The target is a bacterial DUF4258 domain-containing protein: MELPDQQAFIDRKARENIEHPDGTQMDGSRHAITEMIQDQLTRSEVETALADCEIIEDYPTTHRSLPDCLVLGRLPNTQPLHAVAAIDEARDRIFVVTIYRPSPKRWEHDWRTRKSLLS

The starting binder is a nanobody (VHH): EVQLVESGGGVVQPGGSLRLSCAASGFTFSTYDMYWYRQAAGIERELIASIFKNGAAYYVDSVKGRFTISRDNSENTMYLQMNSLRAEDTGLYYCAAPRRYSTSRDSYYWGQGTLVTVSS

Predicted complex (target, then binder):
Amino acid sequence: MELPDQQAFIDRKARENIEHPDGTQMDGSRHAITEMIQDQLTRSEVETALADCEIIEDYPTTHRSLPDCLVLGRLPNTQPLHAVAAIDEARDRIFVVTIYRPSPKRWEHDWRTRKSLLS
Amino acid sequence: EVQLVESGGGVVQPGGSLRLSCAASGFTFSTYDMYWYRQAAGIERELIASIFKNGAAYYVDSVKGRFTISRDNSENTMYLQMNSLRAEDTGLYYCAAPRRYSTSRDSYYWGQGTLVTVSS
């Protein structure tokens, strides 16, 4: 699946999840849920941010594991959100692996460009 | 073809103001996050301000409080209002747009830049 098709899949499933929030369109790892709580993010805020997000890094994988990507979303308070989302074509869903607020220590203020590890 | 054209640069005294414009074409402007970069002589380009497609703005510390990024989606134009200009603000100012569906270091479209000189 090429990046435009991955983006379209994520867009579709995230929007379907808002209309039918029963877990069949979007599910999350225990780690992602813990991170939401630690960062004081509600499920609604995250789901809204993911419905209008952009893939900023892709993590290609072997055929035995799901392809992941890092997406940039926008919280209702206009702050940036990062999430790692796995595309599960077989179950027709996205699976959220991790969620976090990007730190300016690690990310440029475009929220898309990683800062150098040595500076 | 994507094109970004900066304008509004010039020579100003310290403490002065300038307003830069970036006219965009070749893509659906209202769906793109946009950026201002600057480049002083002998230094790599540095990000100074960002604006999300929803209008949320972000600034590096050196310009925060002095510069304001904004956009007008009906005119396909991004702006940078620069106030309280200092000598260290001198440089070539670029607008940038992300290359959608690219994750390499070459992931932006760039304009040709507009020169800002702050001197007495």
């Amino acid at each position: 699946m090429e990046l435009p098709d991955q983006q379209a899949f994520i867009d579709r499933k995230a929007r379907e999840n808002i209309e039918h929030p029963d877990g069949t369109q979007m599910d999350g790892s225990r780690h992602a849920i813990t991170e939401m709580i630690q960062d004081q993010l509600t499920r609604s805020e995250v789901e809204t941010a993911l419905a209008d997000c952009e893939i900023i890094e892709d993590y290609p994988t072997t055929h035995r594991s799901l392809p992941d990507c890092l997406v940039l979303g926008r919280l209702p308070n206009t702050q940036p959100l990062h999430a790692v989302a796995a595309i599960d074509e077989a179950r027709d869903r996205i699976f959220v692996v991790t969620i976090y607020r990007p730190s300016p220590k690690r990310w440029e203020h475009d929220w898309r460009t990683r800062k150098s590890l040595l500076s | 073809e994507v094109q970004l054209v900066e304008s509004g640069g010039g020579v100003v005294q310290p403490g002065g103001s300038l307003r830069l414009s970036c006219a965009a074409s070749g893509f659906t402007f209202s769906t793109y996050d946009m950026y201002w970069y600057r480049q002083a002589a002998g230094i790599e380009r540095e990000l100074i301000a960002s604006i999300f497609k929803n209008g949320a703005a972000y600034y590096v510390d050196s310009v925060k409080g002095r510069f304001t990024i904004s956009r007008d989606n009906s005119e396909n134009t991004m702006y940078l209002q620069m106030n309280s200009l200092r000598a260290e603000d001198t440089g070539l100012y670029y607008c940038a747009a992300p290359r959608r569906y690219s994750t390499s270091r070459d992931s932006y479209y760039w304009g040709q830049g507009t020169l800002v000189t702050v001197s007495s």

The site spans the target's strand residues E54 to D58, L72, R74 and T78 to P80, helical residues L3, P4 and Q7, and loop residues D52 and E108 to T113. Numbering runs sequentially along each chain, not by an antibody scheme. All structures and binding changes here are computed predictions, unconfirmed by measurement. Each trial makes a binder substitution in the current lead, the best design so far, and is compared with it.

What does D33L do in CDR1 of the starting design, whose contacts cannot be modelled reliably?

It is predicted to impair binding. The substitution removes a negative charge, but neither version has a dependable pose to show why that matters.

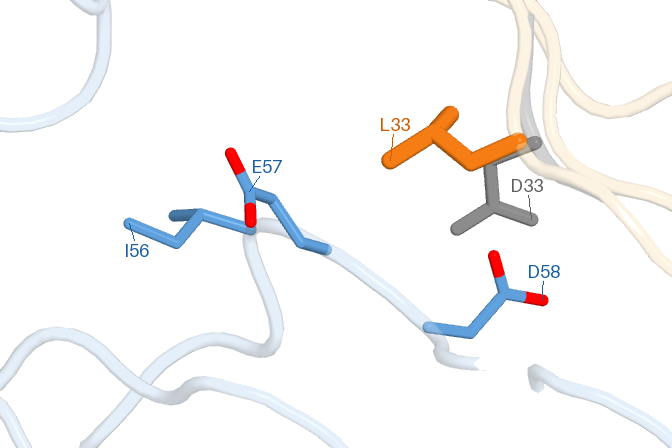
D33L is overlaid on the variant's pose near target I56, E57 and D58, with the old side chain gray, the new one orange and target residues blue. Throughout, dashed lines are the polar contacts of just the one model drawn; a bond that most other predictions lack is treated as absent in the text.

How does Y58L fare in CDR2, where the tyrosine's partners are likewise unknown?

The variant is expected to be a weaker binder. Its placement stays uncertain, so contacts offer no explanation.

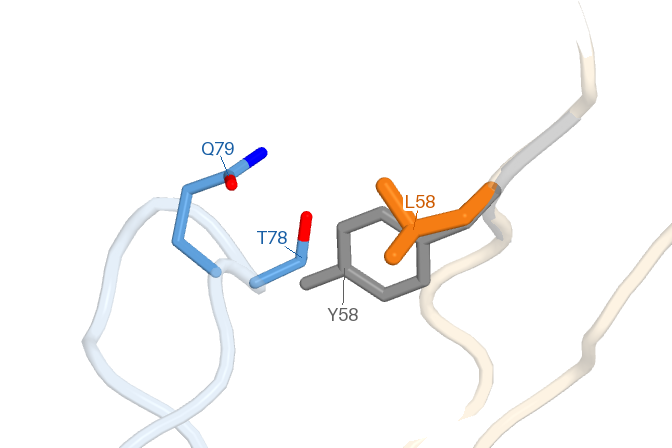
Y58L is overlaid on the variant's pose near target T78 and Q79.

What about F52I, which trades a CDR2 ring with no established contacts for a branched side chain?

This is predicted to be harmful, again without a trustworthy pose to interpret.

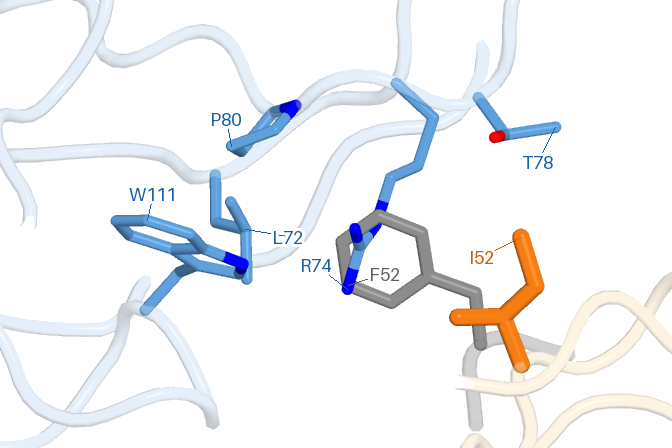
F52I is shown with target R74, P80 and W111.

Does Y35K matter, putting a positive charge in place of a CDR1 tyrosine whose contacts are undefined?

It is expected to hurt. The binding mode remains unresolved, and the starting design is still the current lead.

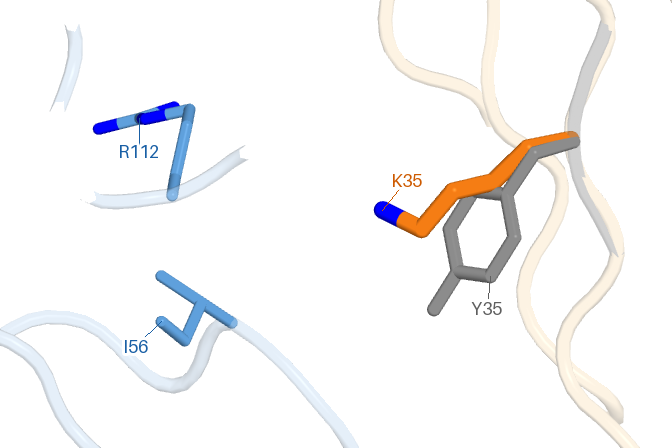
Y35K is overlaid on the variant's pose near target I56 and R112.

What follows from T103Y, at a CDR3 threonine with no known partners?

It is predicted to improve binding and becomes the current lead. The nanobody now takes a well-defined pose, with Y103 lying against target L3, I56, E57 and D58 and hydrogen bonding to the D58 backbone. The larger side chain probably anchors CDR3 on a surface that threonine covers poorly.

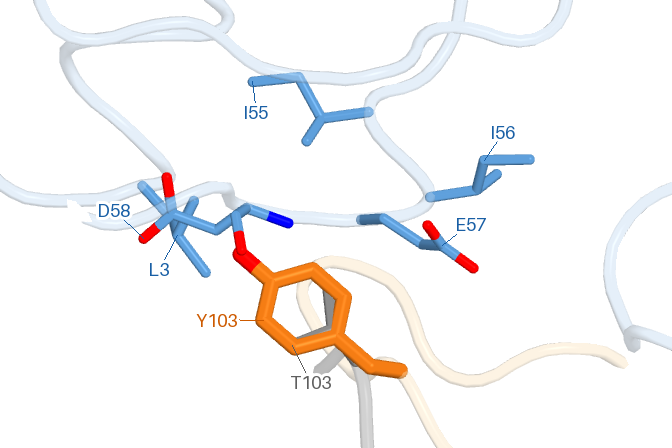
T103Y is shown with target L3 and I55 to D58.

What does Y58V do, given that binder Y58 now touches target P80, H109 and W111 and hydrogen bonds to the T78 backbone?

The variant is expected to be a much weaker binder. It has no reliable pose, perhaps because valine is too short to span the ring's partners.

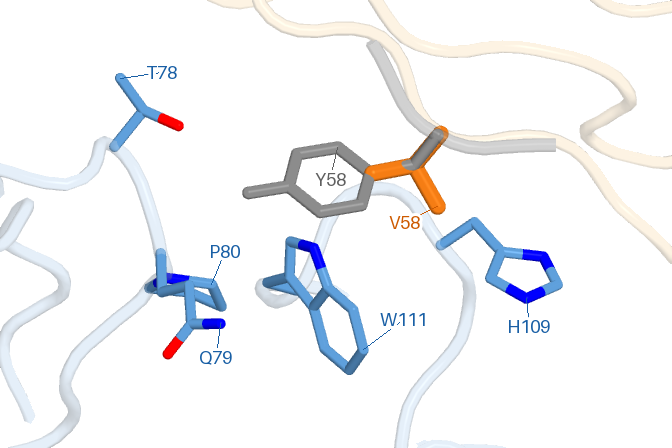
Y58V is shown with target T78, P80, H109 and W111.

And S50Q, at a CDR2 serine that hydrogen bonds to the backbone of target H109?

It is predicted to be very harmful. The pose becomes uncertain, suggesting that the longer glutamine does not fit where serine closely approaches the target's loop.

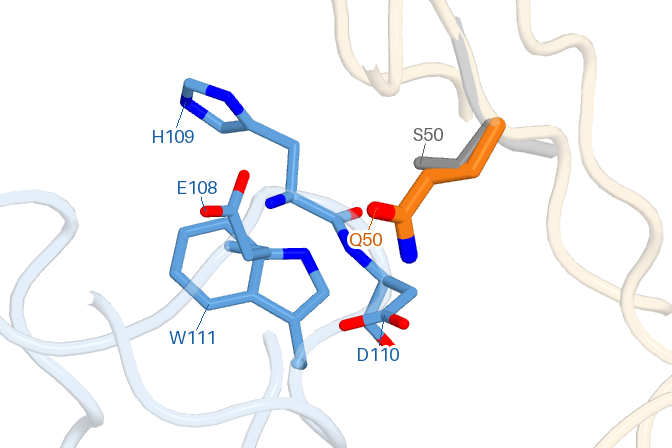
S50Q is overlaid on the earlier pose beside target E108 to W111.

How does K53W fare, when this CDR2 lysine forms a salt bridge with target D52 and rests against the like-charged R74?

The substitution is expected to hurt. Tryptophan keeps the R74 contact but cannot pair with D52. That salt bridge seems worth more than relief from the neighbouring positive charge.

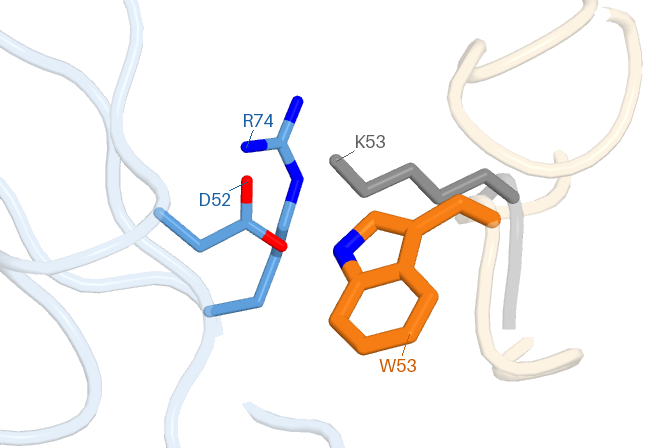
K53W is shown with target D52 and R74.

What happens with F52L, whose original ring sits against target R74, P80 and W111?

It is predicted to impair binding severely, leaving the nanobody without a settled placement. A flat aromatic face suits arginine, proline and tryptophan, which may explain why neither leucine nor the earlier isoleucine serves here.

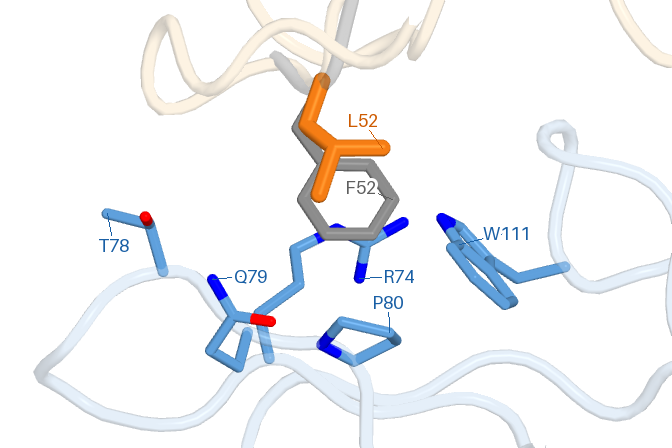
F52L is overlaid on the earlier pose beside target R74, P80 and W111.

What does Y58L do in the current lead, where the tyrosine meets target T78, P80, H109 and W111?

This variant is expected to be a far weaker binder, and its contacts cannot be assigned. Leucine is longer than valine yet also falls short, so hydrophobicity alone appears insufficient.

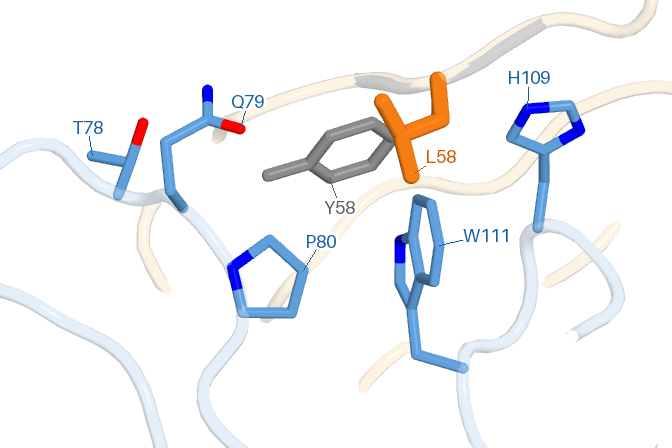
Y58L is overlaid on the earlier pose beside target T78, P80, H109 and W111.

What of Y108I, at a CDR3 tyrosine that hydrogen bonds to target D110?

It is predicted to be harmful. Isoleucine makes no lasting contact with the target, and the salt bridge between binder D33 and target R112 also disappears. Losing the tyrosine's reach and hydroxyl is a plausible cause, while the bridge's share is unclear.

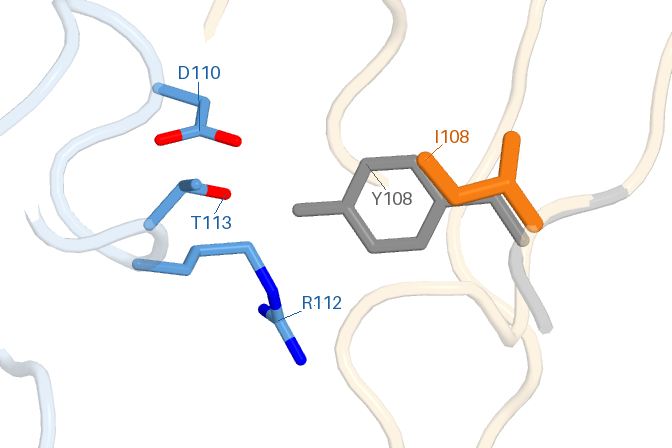
Y108I is shown with target D110, R112 and T113.

How does Y58F fare, removing the hydroxyl that bonds to the target's T78 backbone from the ring that touches P80, H109 and W111?

It is predicted to improve binding greatly, and the current lead becomes Y58F/T103Y. Phenylalanine keeps the ring's partners without the hydrogen bond. Together with valine and leucine, this points to the aromatic ring as the essential part. The hydroxyl may cost more to bury than its bond repays.

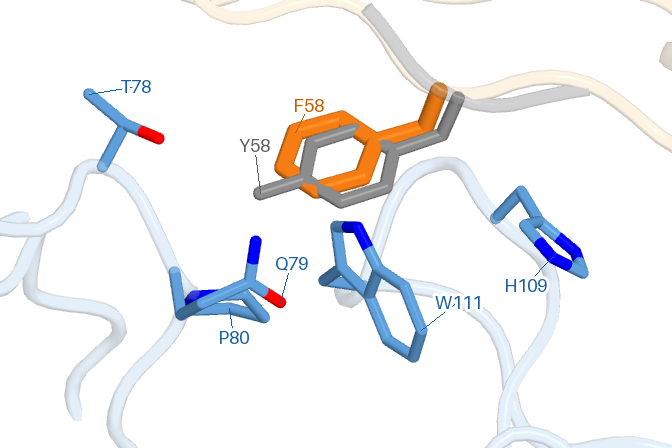
Y58F is shown with target T78, P80, H109 and W111.

What does Y103L do, with the tyrosine now resting on target I56, E57 and D58?

It is expected to help, making Y58F/T103L the current lead. Leucine retains those partners and also reaches target L3 and I55. A fully nonpolar side chain may settle better against these aliphatic residues.

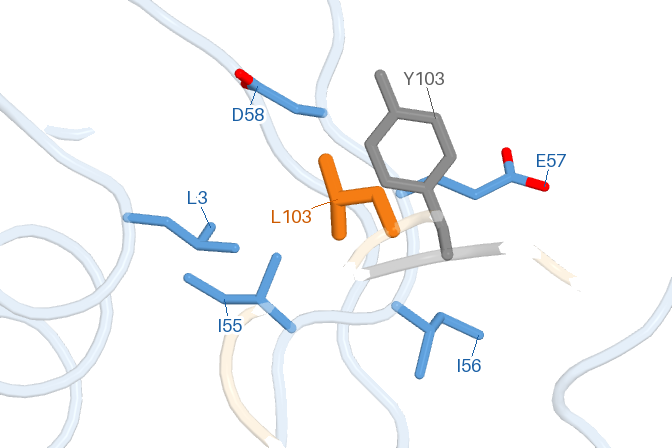
Y103L is shown with target L3 and I55 to D58.

And P98Y, at a CDR3 proline that lies against target R112?

This is predicted to be very harmful, and no dependable pose remains. Tyrosine may crowd the arginine, or the loop may need proline's rigidity.

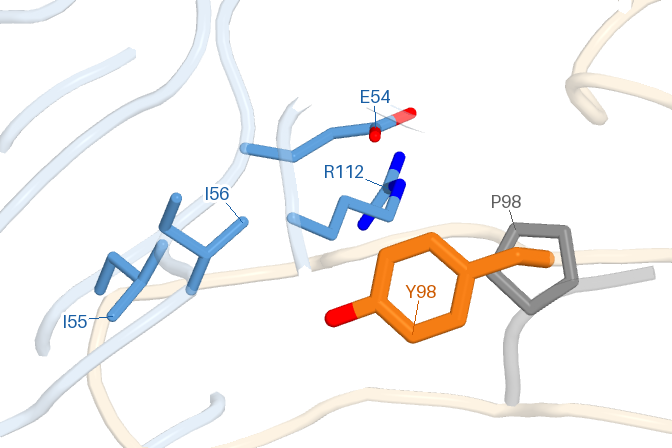
P98Y is overlaid on the earlier pose beside target E54 to I56 and R112.

Does Y101N matter, given that this CDR3 tyrosine touches L3, P4 and Q7 on the target's helix?

It is predicted to be harmless but brings no gain and is not kept. Asparagine touches only P4, and binder D33 loses its salt bridge to target R112. Both that bridge and the wider helix contact therefore seem dispensable here.

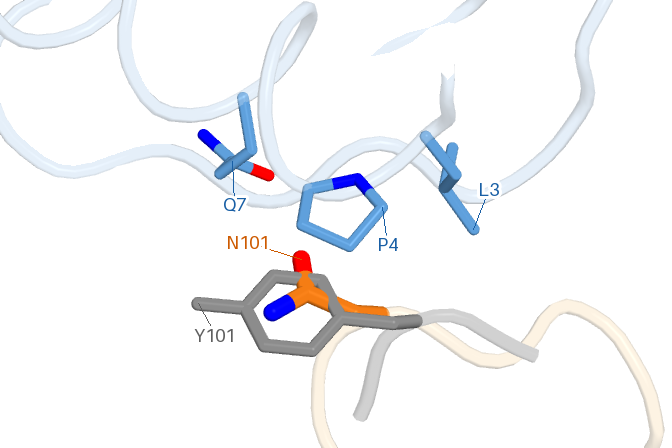
Y101N is shown with target L3, P4 and Q7.

What follows from L103T, which restores the starting residue where leucine covers target L3 and I55 to D58?

The result is expected to be a much weaker binder. The pose is uncertain again even with binder F58 present, supporting the idea that position 103 needs a larger hydrophobic anchor.

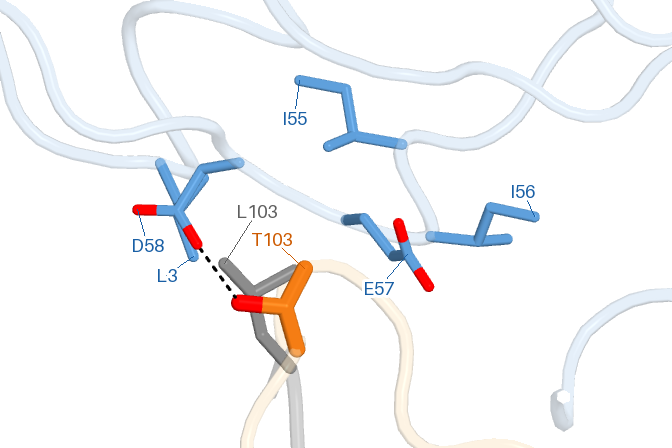
L103T is shown with target L3 and I55 to D58.

How does D33S fare, when the aspartate forms salt bridges with target R74 and R112 while lying near the like-charged E54?

It is predicted to impair binding sharply, and the variant cannot be placed reliably. As leucine also fares poorly here, a negative charge between the arginines probably outweighs any repulsion from E54.

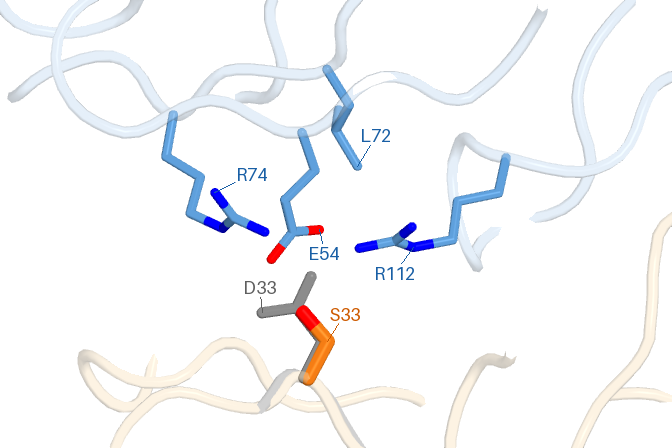
D33S is overlaid on the earlier pose beside target E54, R74 and R112.

What about Y59Q, at a CDR2 tyrosine that only grazes target H109?

Predicted binding is essentially unchanged, so the current lead stands. Glutamine brushes H109 just as lightly, while binder V60 gains contact with it. Position 59 appears peripheral.

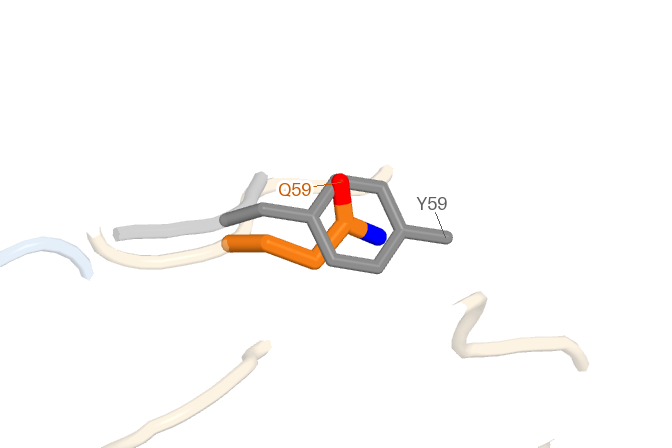
Y59Q is shown with no target residue near enough to draw.

What does L103F do, putting a ring where leucine meets target L3 and I55 to D58?

It is predicted to be harmless, with no clear benefit, and leucine stays. Phenylalanine touches the same residues, suggesting that this patch rewards nonpolar bulk whether aromatic or not.

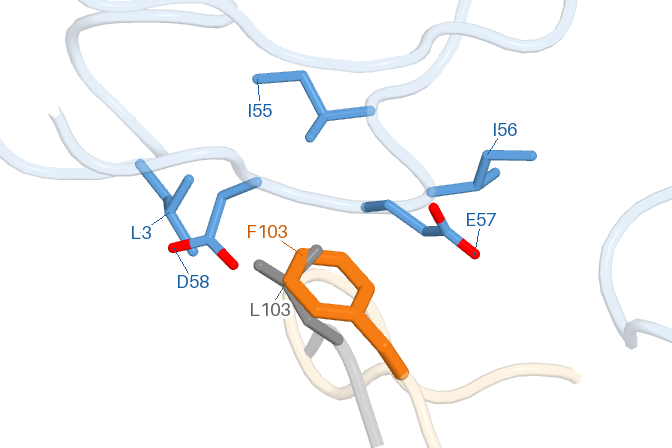
L103F is shown with target L3 and I55 to D58.

Which design comes out best overall?

It is Y58F/T103L, expected to be a much stronger binder than the start and modelled with a confident interface: EVQLVESGGGVVQPGGSLRLSCAASGFTFSTYDMYWYRQAAGIERELIASIFKNGAAFYVDSVKGRFTISRDNSENTMYLQMNSLRAEDTGLYYCAAPRRYSLSRDSYYWGQGTLVTVSS

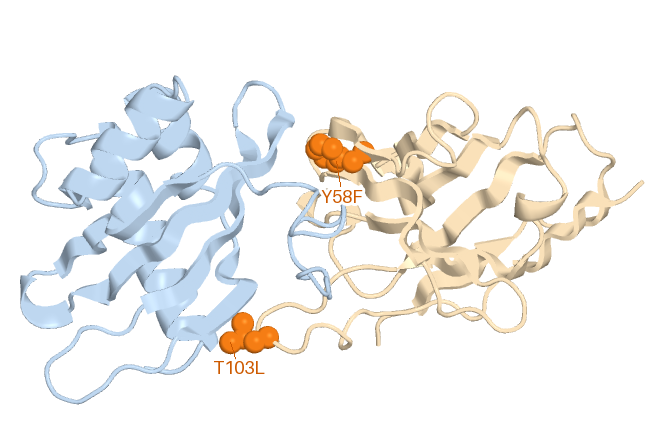
The final complex is shown with the target pale blue, the binder pale orange and the Y58F/T103L side chains as orange spheres.

What does this target want from a binder?

The predictions favor two hydrophobic anchors. In CDR2, phenylalanines at 52 and 58 cover the target's P80 and W111 and reach R74 and H109. In CDR3, leucine or phenylalanine at 103 covers target L3 and I55 to D58. Around these, they favor matched polar groups: binder D33 between target R74 and R112, binder K53 at target D52, a small S50 against the target's H109 backbone, and binder Y108 at target D110. Proline is preferred at binder 98, while 59 and 101 tolerate the polar replacements tried.

They disfavor aliphatic side chains at 52 or 58, threonine at 103, added bulk at 50 or 98, and removing the charge at 33 or 53 or the tyrosine at 108. At 58 and 103, the best nonpolar side chain is predicted to outperform tyrosine, so an available hydrogen bond is not always worth keeping.